# A minibinder against an AA10 lytic polysaccharide monooxygenase

The surface this binder covers is made of loops and short stretches of helix and strand. It presents a mixed chemistry of histidines, glutamines, aromatic rings and charges of both signs. It belongs to the chitin-binding type-4 domain of AA10 family lytic polysaccharide monooxygenase C from Mycosarcoma maydis.

Target sequence: HGYVTFPASRAYMCKQGQAKNCGEIQYEPQSVEAPKGLPFARKGDGQLCSAGLGQFSQLDRQGPSAWPTTKASGVHSFSWTFTAQHATTDFKYFITKANWDSSKTSGLSASDLESDPFLTVSMNGKAPPRTMNHDLSKAMPSRSGYHVVYAVWTVDNTANAFYQCLDL

Starting minibinder, 74 residues: GLKLLKEIILPYSEELYKKLVKEIREKYKKYIVLQRVEDYYAMVVIKINGKEYAISVTNDPFDEKTYVEIYEVL

In silico complex, binder last:
């Protein structure tokens, strides 16, 4: 179990009180755990940010002012906190297409994202430490305006992954 | 959101984790409004006199610690 603390994920903003109307995710930002395959190999359209978990459906709310954002110019790394350090295959980061509809009010869908991750961090079955940073200073695509990063933590030797939405 | 009020750090033990989770749930049974219990993490939200608190227990084999954290729900 884990979540992105910087740039603050939707789940972390809910725990911190930076976002409101969050439901149960505010108590457990680390618990966005669902079967592997999002965003592309498993159907999750409109529900990527909740990973299709109905109890966390508040994470799927979308719109140009639905969530506080972090200025992309200040984002040089992704920071994770882990409450359970699992044997890990990798971390993958996807970003919305340069021409995505940033004004949409329907939830984040696979068609909104670039088809390839802009960063993959391989762990080769190792568990992460309690806190971890991934340097993205040379990897993140140039974007203007509002974008979403979809972070995927893939656990080794289980059917599950962890999913986080970052609003930039 | 949550404000941390207290953290108690104990040795890592699966037996201690299960015992703590059971005791917390029994002690606050009448006040529980939400709970989640997993193999390594448990969370109990209680409401007493209009105030909400969250109690979490994390059993972390990497740190070799059991964490008990008490939050005020804001």
């Amino acid at each position: 179990h884990g979540y992105v603390t910087f740039p603050a994920s939707r789940a972390y903003m809910c725990k911190q009180g930076q976002a409101k109307n969050c439901g149960e995710i505010q108590y457990e930002p680390q618990s966005v755990e669902a079967p592997k395959g999002l965003p592309f190999a498993r159907k999750g359209d409109g529900q990527l940010c909740s990973a299709g978990l109905g109890q966390f459906s508040q994470l799927d709310r979308q719109g140009p002012s639905a969530w506080p954002t972090t200025k992309a110019s200040g984002v040089h790394s992704f920071s994770w906190t882990f409450t359970a350090q699992h044997a890990t295959t990798d971390f993958k980061y996807f970003i919305t297409k340069a021409n995505w509809d940033s004004s949409k009010t329907s939830g984040l869908s696979a068609s909104d994202l670039e088809s390839d991750p802009f960063l993959t961090v391989s762990m080769n079955g190792k568990a992460p430490p309690r806190t971890m940073n991934h340097d993205l200073s040379k990897a993140m695509p140039s974007r203007s305006g509002y974008h979403v990063v979809y972070a995927v933590w893939t656990v080794d030797n289980t059917a599950n992954a962890f999913y986080q939405c970052l609003d930039l | 959101g949550l404000k941390l009020l207290k953290e108690i750090i104990l040795p890592y033990s699966e037996e201690l984790y299960k015992k703590l989770v059971k005791e917390i749930r029994e002690k606050y049974k009448k006040y529980i409004v939400l709970q989640r219990v997993e193999d390594y993490y448990a969370m109990v939200v209680i409401k007493i006199n209009g105030k909400e608190y969250a109690i979490s227990v994390t059993n972390d084999p990497f740190d070799e610690k059991t964490y008990v954290e008490i939050y005020e729900v804001l």

All structures and binding outcomes here are computational estimates, and none has been measured. Each candidate makes one or more swaps in the current lead, the best design so far, which is initially the starting sequence. Swapped residues always belong to the binder.

## The binder's strands and loops

Problem: Phe62, in a loop, goes to Tyr. The starting design has no reliable placement on the target, so the old ring has no known partners. What does adding a hydroxyl do?

Solution: Predicted binding is about the same, and the swap is dropped. The binder's placement stays uncertain.

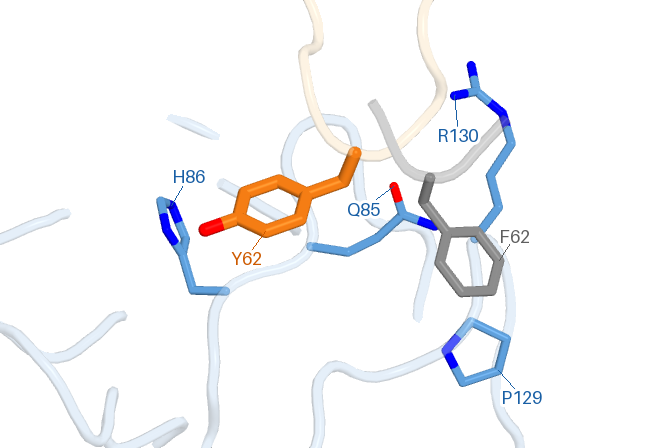
Phe62 to Tyr, with the old side chain gray, the new one orange, and target Gln85, His86, Pro129 and Arg130 blue. These views use one predicted model apiece and draw its polar contacts as dashes; only those that persist from model to model count as bonds in the text.

Problem: Val73 to Gln puts a longer, polar side chain on strand 5, where the valine has no assignable contacts. How does the candidate compare?

Solution: It is neither a better nor a poorer predicted binder, so Val73 stays. No dependable binding geometry emerges.

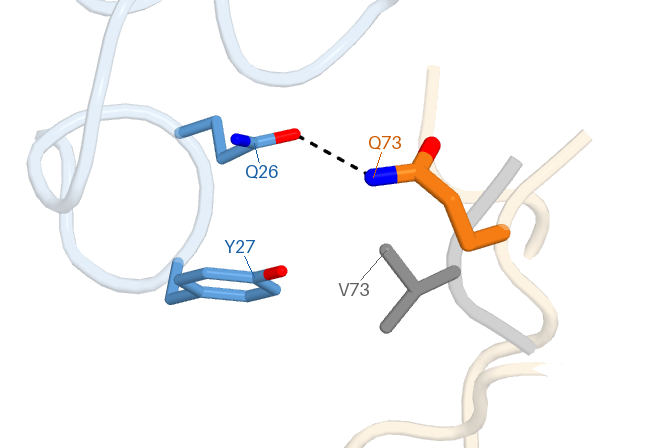
Val73 to Gln, shown with target Gln26 and Tyr27.

Problem: Val45 to Thr on strand 3, Phe62 to Leu in a loop and Tyr67 to Trp on strand 5 come together. None of the old residues has established partners. What follows?

Solution: The result is a poorer predicted binder. Its position on the target is unresolved, and no single swap can be blamed.

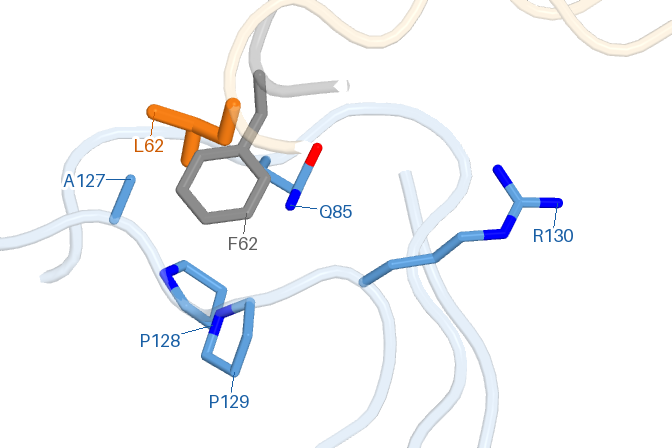
Phe62 to Leu, with target Gln85, Ala127, Pro128, Pro129 and Arg130.

Problem: Leu34 to Tyr on strand 2 joins Tyr40 to Asn in a loop and Met43 to Asn on strand 3, all at sites with undefined contacts. How does this mix fare?

Solution: These swaps make a poorer predicted binder. Two large side chains become small amides, but without a trustworthy complex, contacts cannot explain the decline.

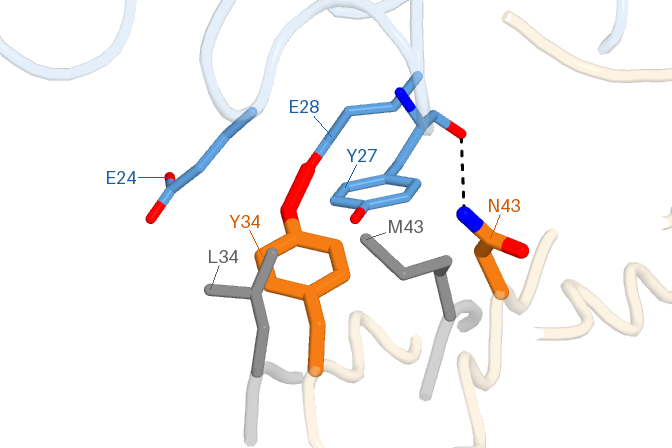
Leu34 to Tyr and Met43 to Asn, with target Glu24, Tyr27 and Glu28.

Problem: Leu34, whose partners are still unknown, goes to Ser. What does a small polar residue do on strand 2?

Solution: Serine gives a poorer predicted binder, again without a settled placement. The leucine's nonpolar bulk may serve either the fold or the interface.

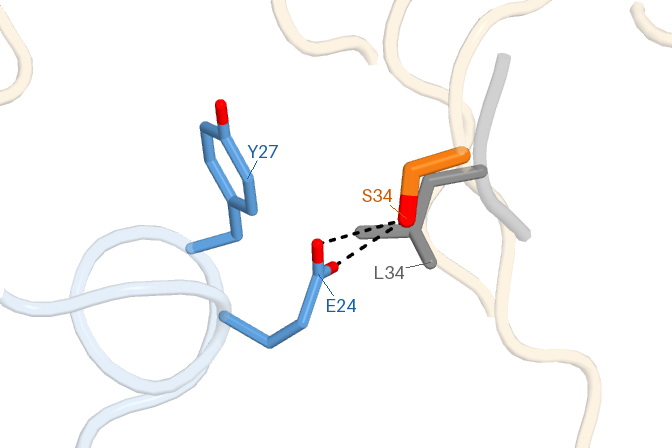
Leu34 to Ser, shown with target Glu24 and Tyr27.

Problem: Gly1 to Tyr on strand 1 accompanies Leu34 to Trp and Arg36 to Asn on strand 2. The old contacts are undetermined. What comes of adding rings and removing a charge?

Solution: This is a poorer predicted binder, and the starting design remains the current lead. The modelled complex is too uncertain to supply a reason.

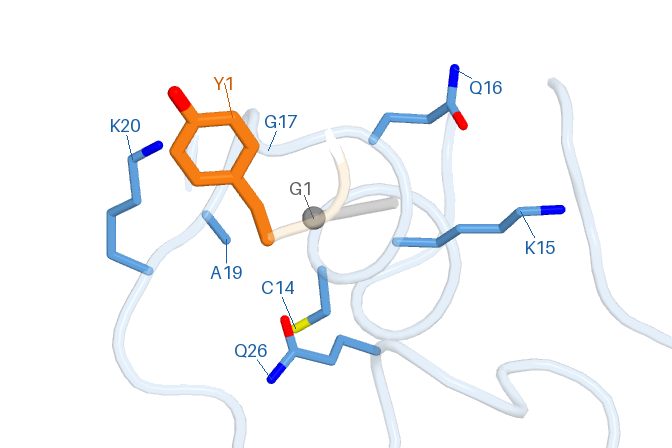
Gly1 to Tyr, with target residues including Cys14, Lys15, Gln16 and Gln26.

## The target surface from Thr83 to Tyr27

Problem: Asp60 to Gln replaces an acid on strand 4, with no defined partner, by a longer neutral amide. What is the effect?

Solution: The candidate is a slightly better predicted binder and becomes the current lead. It now has a credible placement, with Gln60 resting against target Thr83 and hydrogen bonding to the backbone of target Phe82 and Thr83. An amide can both donate and accept hydrogen bonds, which may suit this exposed backbone.

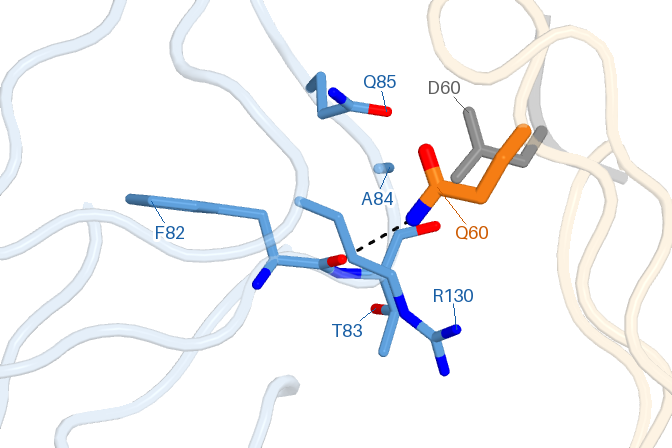
Asp60 to Gln, with target Phe82, Thr83, Ala84, Gln85 and Arg130.

Problem: Leu2 to Asp, Gln60 to Leu and Asp63 to Glu are combined. On strand 1, Leu2 pairs its backbone with that of target Lys15 and touches target Tyr27. Gln60 bonds to the target backbone, and loop residue Asp63 lies against target Arg130. What happens?

Solution: A poorer predicted binder results, and its placement becomes uncertain again. Leucine cannot make glutamine's side-chain hydrogen bonds, and aspartate offers little nonpolar surface to a ring. Either could contribute, but the swaps are not separated.

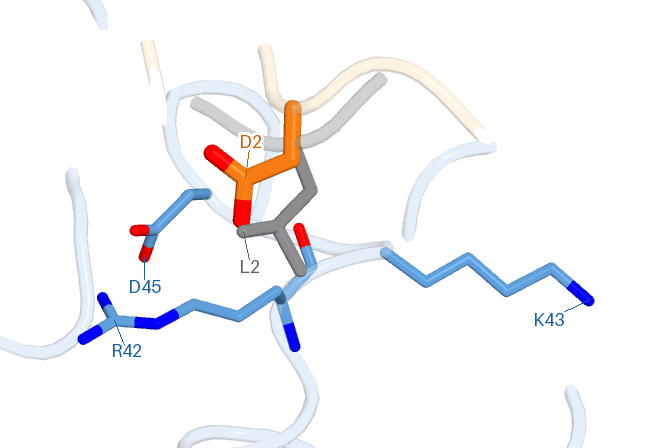
Leu2 to Asp, with the old binder overlaid on the new pose and target Arg42, Lys43 and Asp45 drawn.

Problem: Glu7 to Arg on strand 1 and Ala54 to Val on strand 4 accompany Phe62 to Tyr. Glu7 and Ala54 have no persistent target contacts, while Phe62 lies against target Gln85 and Ala127. How does the trio fare?

Solution: It yields a far better predicted binder, and all three swaps enter the current lead. Val54 meets target Tyr27. Tyr62 keeps the old ring's partners, adds target His86 and hydrogen bonds to the backbone of target Ala87. Arg7 sits near target Arg130, a seemingly unfavorable pairing. Elsewhere, binder Glu38 and Tyr40 reach target His1, while binder Gly1 and Tyr41 lose hydrogen bonds.

Fuller packing plausibly explains the gain, though no swap can take sole credit. Tyr62 alone made little difference in the starting design.

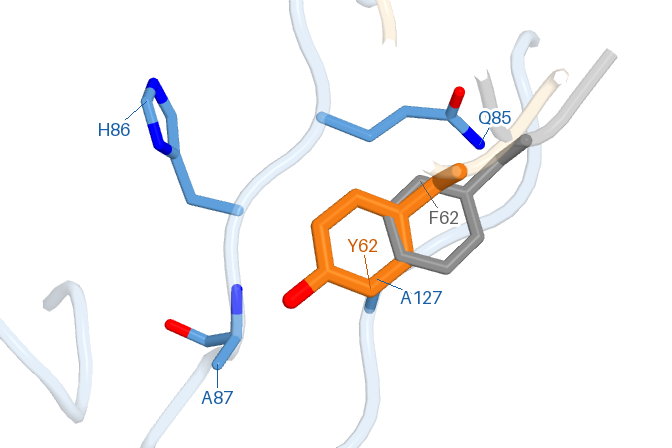
Phe62 to Tyr, with target Gln85, His86, Ala87 and Ala127.

## Binder strands 1 and 5

Problem: Lys6 to Glu reverses a charge on strand 1, at a position with no lasting target contact. Does it matter?

Solution: Predicted binding hardly changes, and Lys6 stays. The glutamate also finds no steady partner, which probably explains the result despite some shifted contacts elsewhere.

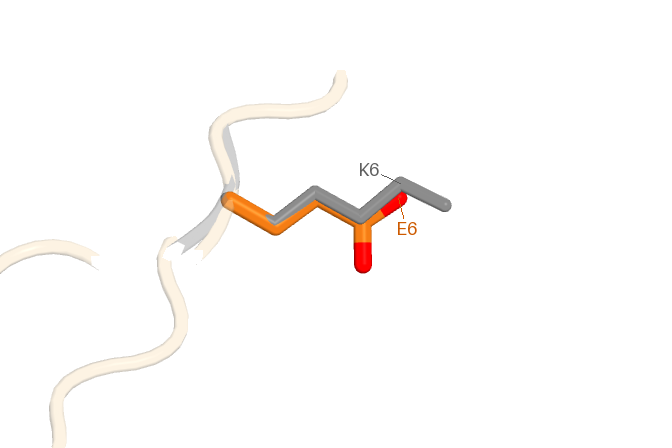
Lys6 to Glu, with no target residue near enough to draw.

Problem: Leu2 rests against target Lys15 and Tyr27 and shares a backbone hydrogen bond with that lysine. What does Leu2 to Lys do?

Solution: It makes a poorer predicted binder. Lys2 retains those contacts and even adds a hydrogen bond to the backbone of target Tyr27. However, binder Glu38 loses its bond to target His1, and binder Met43 and Tyr67 lose their packing with target Tyr27 and Arg130, respectively. These wider changes, or a positive charge beside target Lys15, may outweigh the new bond.

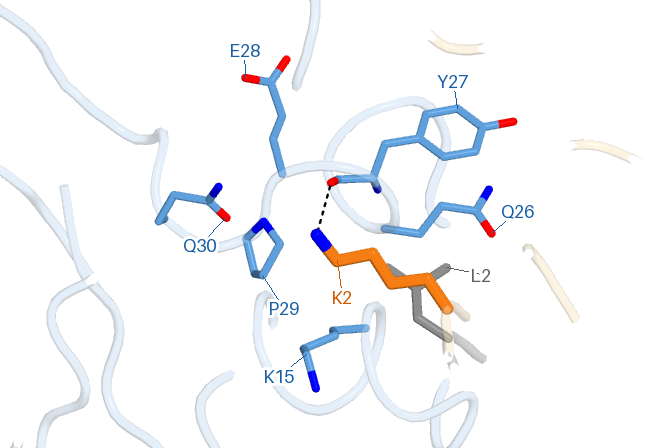
Leu2 to Lys, with target residues including Lys15, Gln26, Tyr27 and Glu28.

Problem: Tyr67 on strand 5 leans against target Arg130. How does Tyr67 to Asp compare?

Solution: Aspartate gives a slightly better predicted binder and is carried forward. It only grazes target Arg130, so direct contacts do not explain the gain. A negative charge near that arginine may help at longer range.

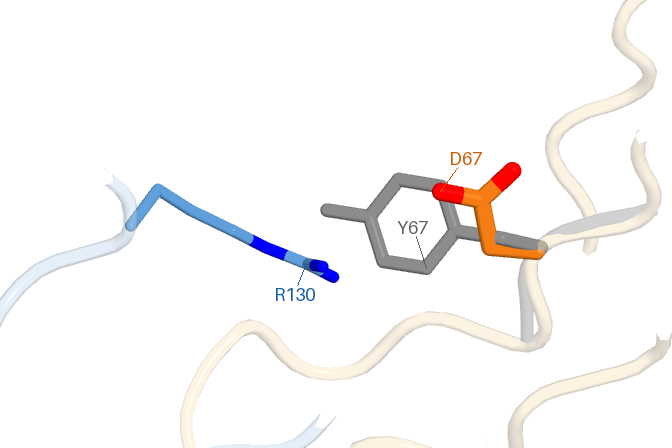
Tyr67 to Asp, shown with target Arg130.

## Around target His1, Gln85 and His86

Problem: Tyr41 on strand 3 touches target His1 and hydrogen bonds to target Glu28. What follows from Tyr41 to Thr?

Solution: The candidate is probably a poorer predicted binder, so Tyr41 stays. Thr41 contacts target His1 and Thr83 but lacks the bond to Glu28, and binder Arg36 loses its salt bridge with target Glu24. Tyrosine's reach may help hold the binder against these acids.

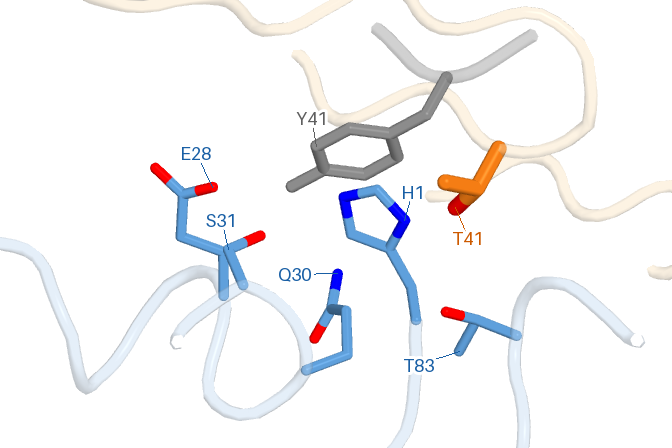
Tyr41 to Thr, with target His1, Glu28, Gln30, Ser31 and Thr83.

Problem: Gln60 now hydrogen bonds to the backbone of target Thr83 and Gln85 and to the Gln85 side chain, while lying against Ala84 and Gln85. What does Gln60 to Asp do in this setting?

Solution: The two are comparable predicted binders, and Gln60 is retained. Asp60 keeps a bond to the backbone of target Gln85 and forms a salt bridge with target Arg130, which may offset the lost contacts. Glutamine's earlier advantage seems to depend on the surrounding sequence.

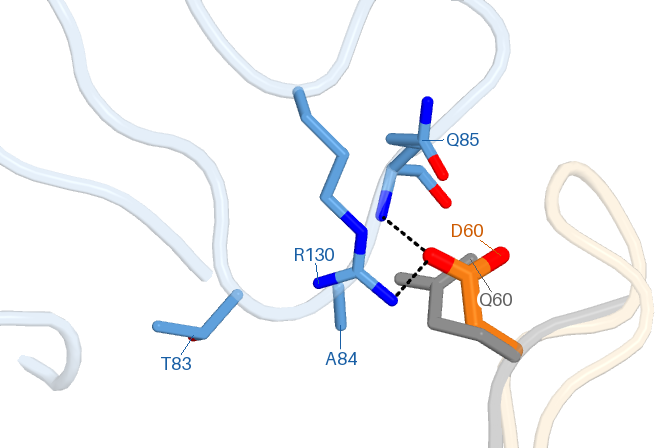
Gln60 to Asp, with target Thr83, Ala84, Gln85 and Arg130.

Problem: Tyr40 to Asp in a loop comes with Glu52 to Lys and Ser56 to Leu on strand 4. Tyr40 contacts target His1, Ala84 and His86, hydrogen bonding to both histidines. Glu52 hydrogen bonds to target Tyr27, and Ser56 has no regular partner. What is the result?

Solution: Together they give a poorer predicted binder. Asp40 only brushes target Ala84 and His86, Lys52 still bonds to target Tyr27, and Leu56 skims target Gln30 and Thr83. Binder Met43 loses its packing with target Tyr27, as does binder Tyr62 with target His86. The interface may have shifted, but this candidate cannot show which swap is responsible.

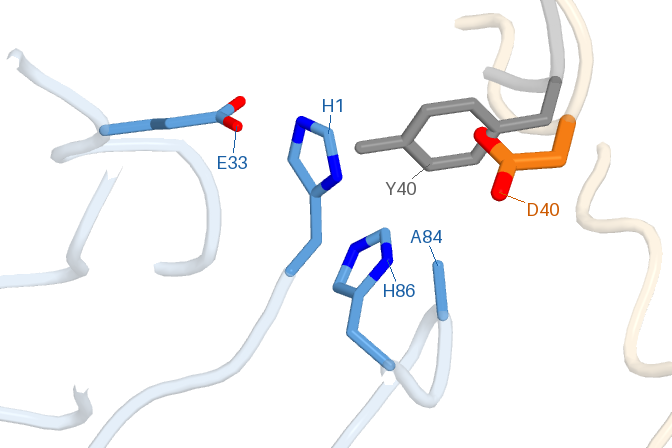
Tyr40 to Asp, with target His1, Glu33, Ala84 and His86.

Problem: Loop residue Glu38 sits close to another acid, target Glu33. What does Glu38 to Lys change?

Solution: Predicted binding stays level, and the swap is not kept. Lys38 scarcely reaches target Glu33 and makes no salt bridge, suggesting that the charge here has little influence.

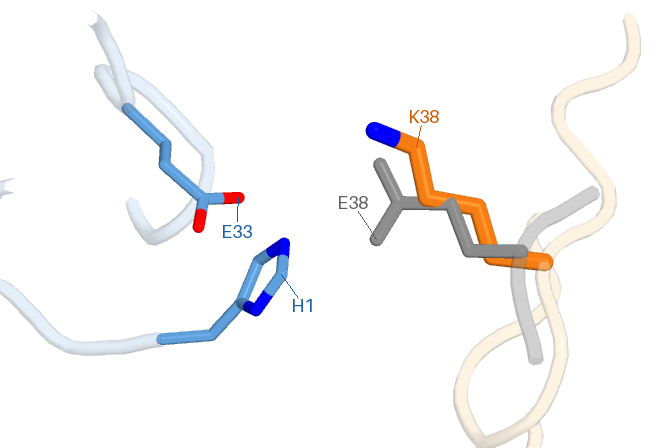
Glu38 to Lys, shown with target His1 and Glu33.

Problem: Gln60 to Ile puts a branched hydrocarbon where the amide hydrogen bonds to target Thr83 and Gln85. How does this candidate fare?

Solution: It is a far poorer predicted binder. Ile60 makes only glancing contact with target Thr83, Gln85 and Arg130, and binder Tyr62 loses its packing against target His86 and Ala127. Since aspartate is tolerated, the likely requirement is a polar group that can bond to the target backbone. The earlier candidate containing Leu60 fits this reading.

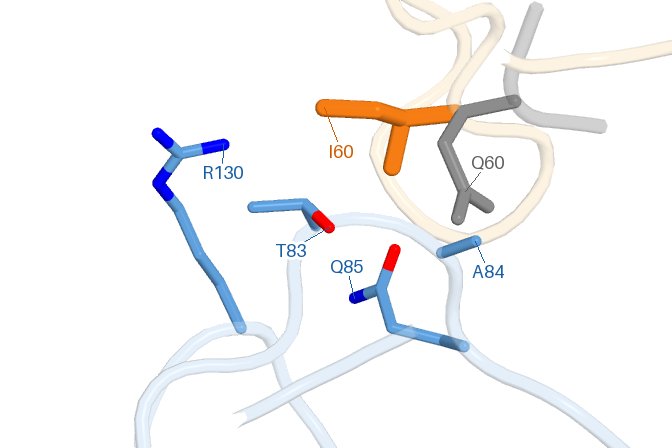
Gln60 to Ile, with target Thr83, Ala84, Gln85 and Arg130.

Problem: Tyr40 to Lys replaces the ring touching target His1, Ala84 and His86 with a flexible, positive side chain. What happens?

Solution: The candidate is about as good a predicted binder as the current lead, which stays in place. Lys40 holds no consistent target contact, so the tyrosine's interactions apparently contribute little overall.

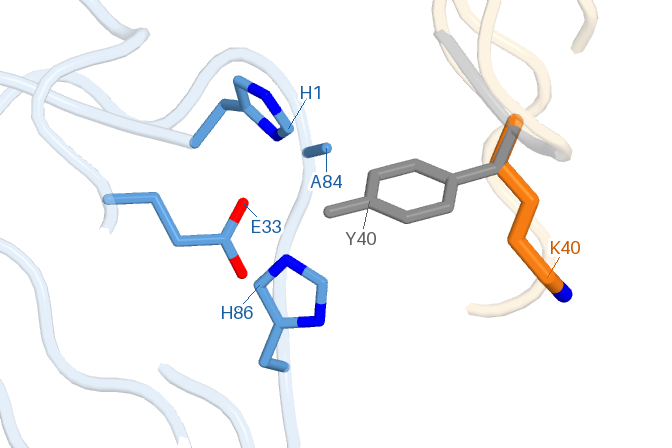
Tyr40 to Lys, with target His1, Glu33, Ala84 and His86.

Problem: Tyr40 to Asp, on its own, puts a short acid in place of the ring that bonds to target His1 and His86. How does it compare?

Solution: Predicted binding is essentially unchanged, and Tyr40 remains. Asp40 has only faint contact with target His86. The earlier decline with this swap therefore probably arises from Glu52 to Lys, Ser56 to Leu or the combination of swaps.

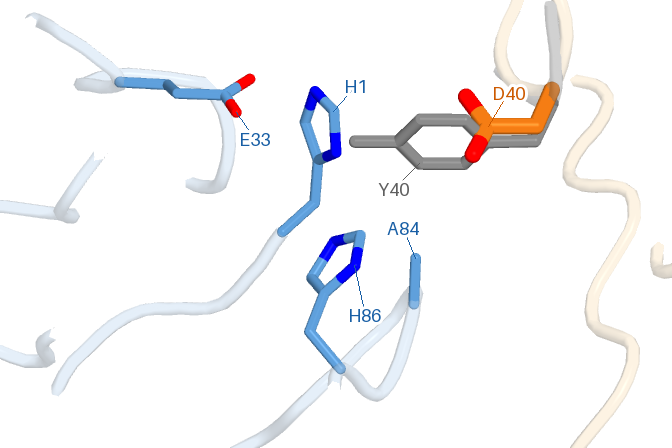
Tyr40 to Asp as a single swap, with target His1, Glu33, Ala84 and His86.

## The whole interface

The best design overall is: GLKLLKRIILPYSEELYKKLVKEIREKYKKYIVLQRVEDYYAMVVIKINGKEYVISVTNQPYDEKTDVEIYEVL

It carries Glu7 to Arg, Ala54 to Val, Asp60 to Gln, Phe62 to Tyr and Tyr67 to Asp. It is a far better predicted binder than the start, with an interface modelled at moderate confidence.

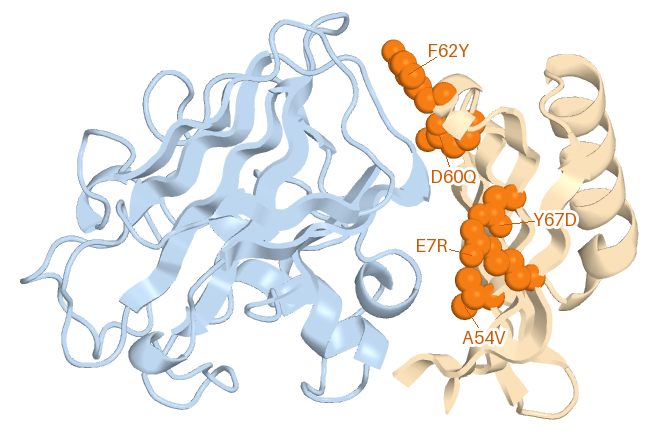
The final complex, with the target pale blue, the binder pale orange and side chains that differ from the start as orange spheres.

The predictions favor a largely nonpolar cradle for target Tyr27, built from binder Leu2, Leu34, Met43, Val45, Val54 and Val73, although not all are tested singly. Beside it, the backbone of binder Leu2 pairs with target Lys15, which binder Tyr71 also contacts. Binder Arg36 forms salt bridges with target Glu24 and Glu28, and tyrosine is probably preferable to threonine at binder position 41, where it spans target His1 and Glu28.

Along target Thr83 to Gln85, the predictions favor a hydrogen-bonding side chain at binder position 60, either Gln or, in the improved design, Asp. Binder Tyr62 covers target Gln85, His86 and Ala127, with its benefit seen only alongside Val54 and Arg7. Acids appear to suit the area around target Arg130, where binder Asp63 makes a salt bridge and Asp67 brings a slight gain.

Binder positions 6, 38 and 40 tolerate the single swaps tried. The changes to avoid, by these predictions, are lysine at position 2, serine at position 34 and, above all, a nonpolar side chain such as isoleucine at position 60.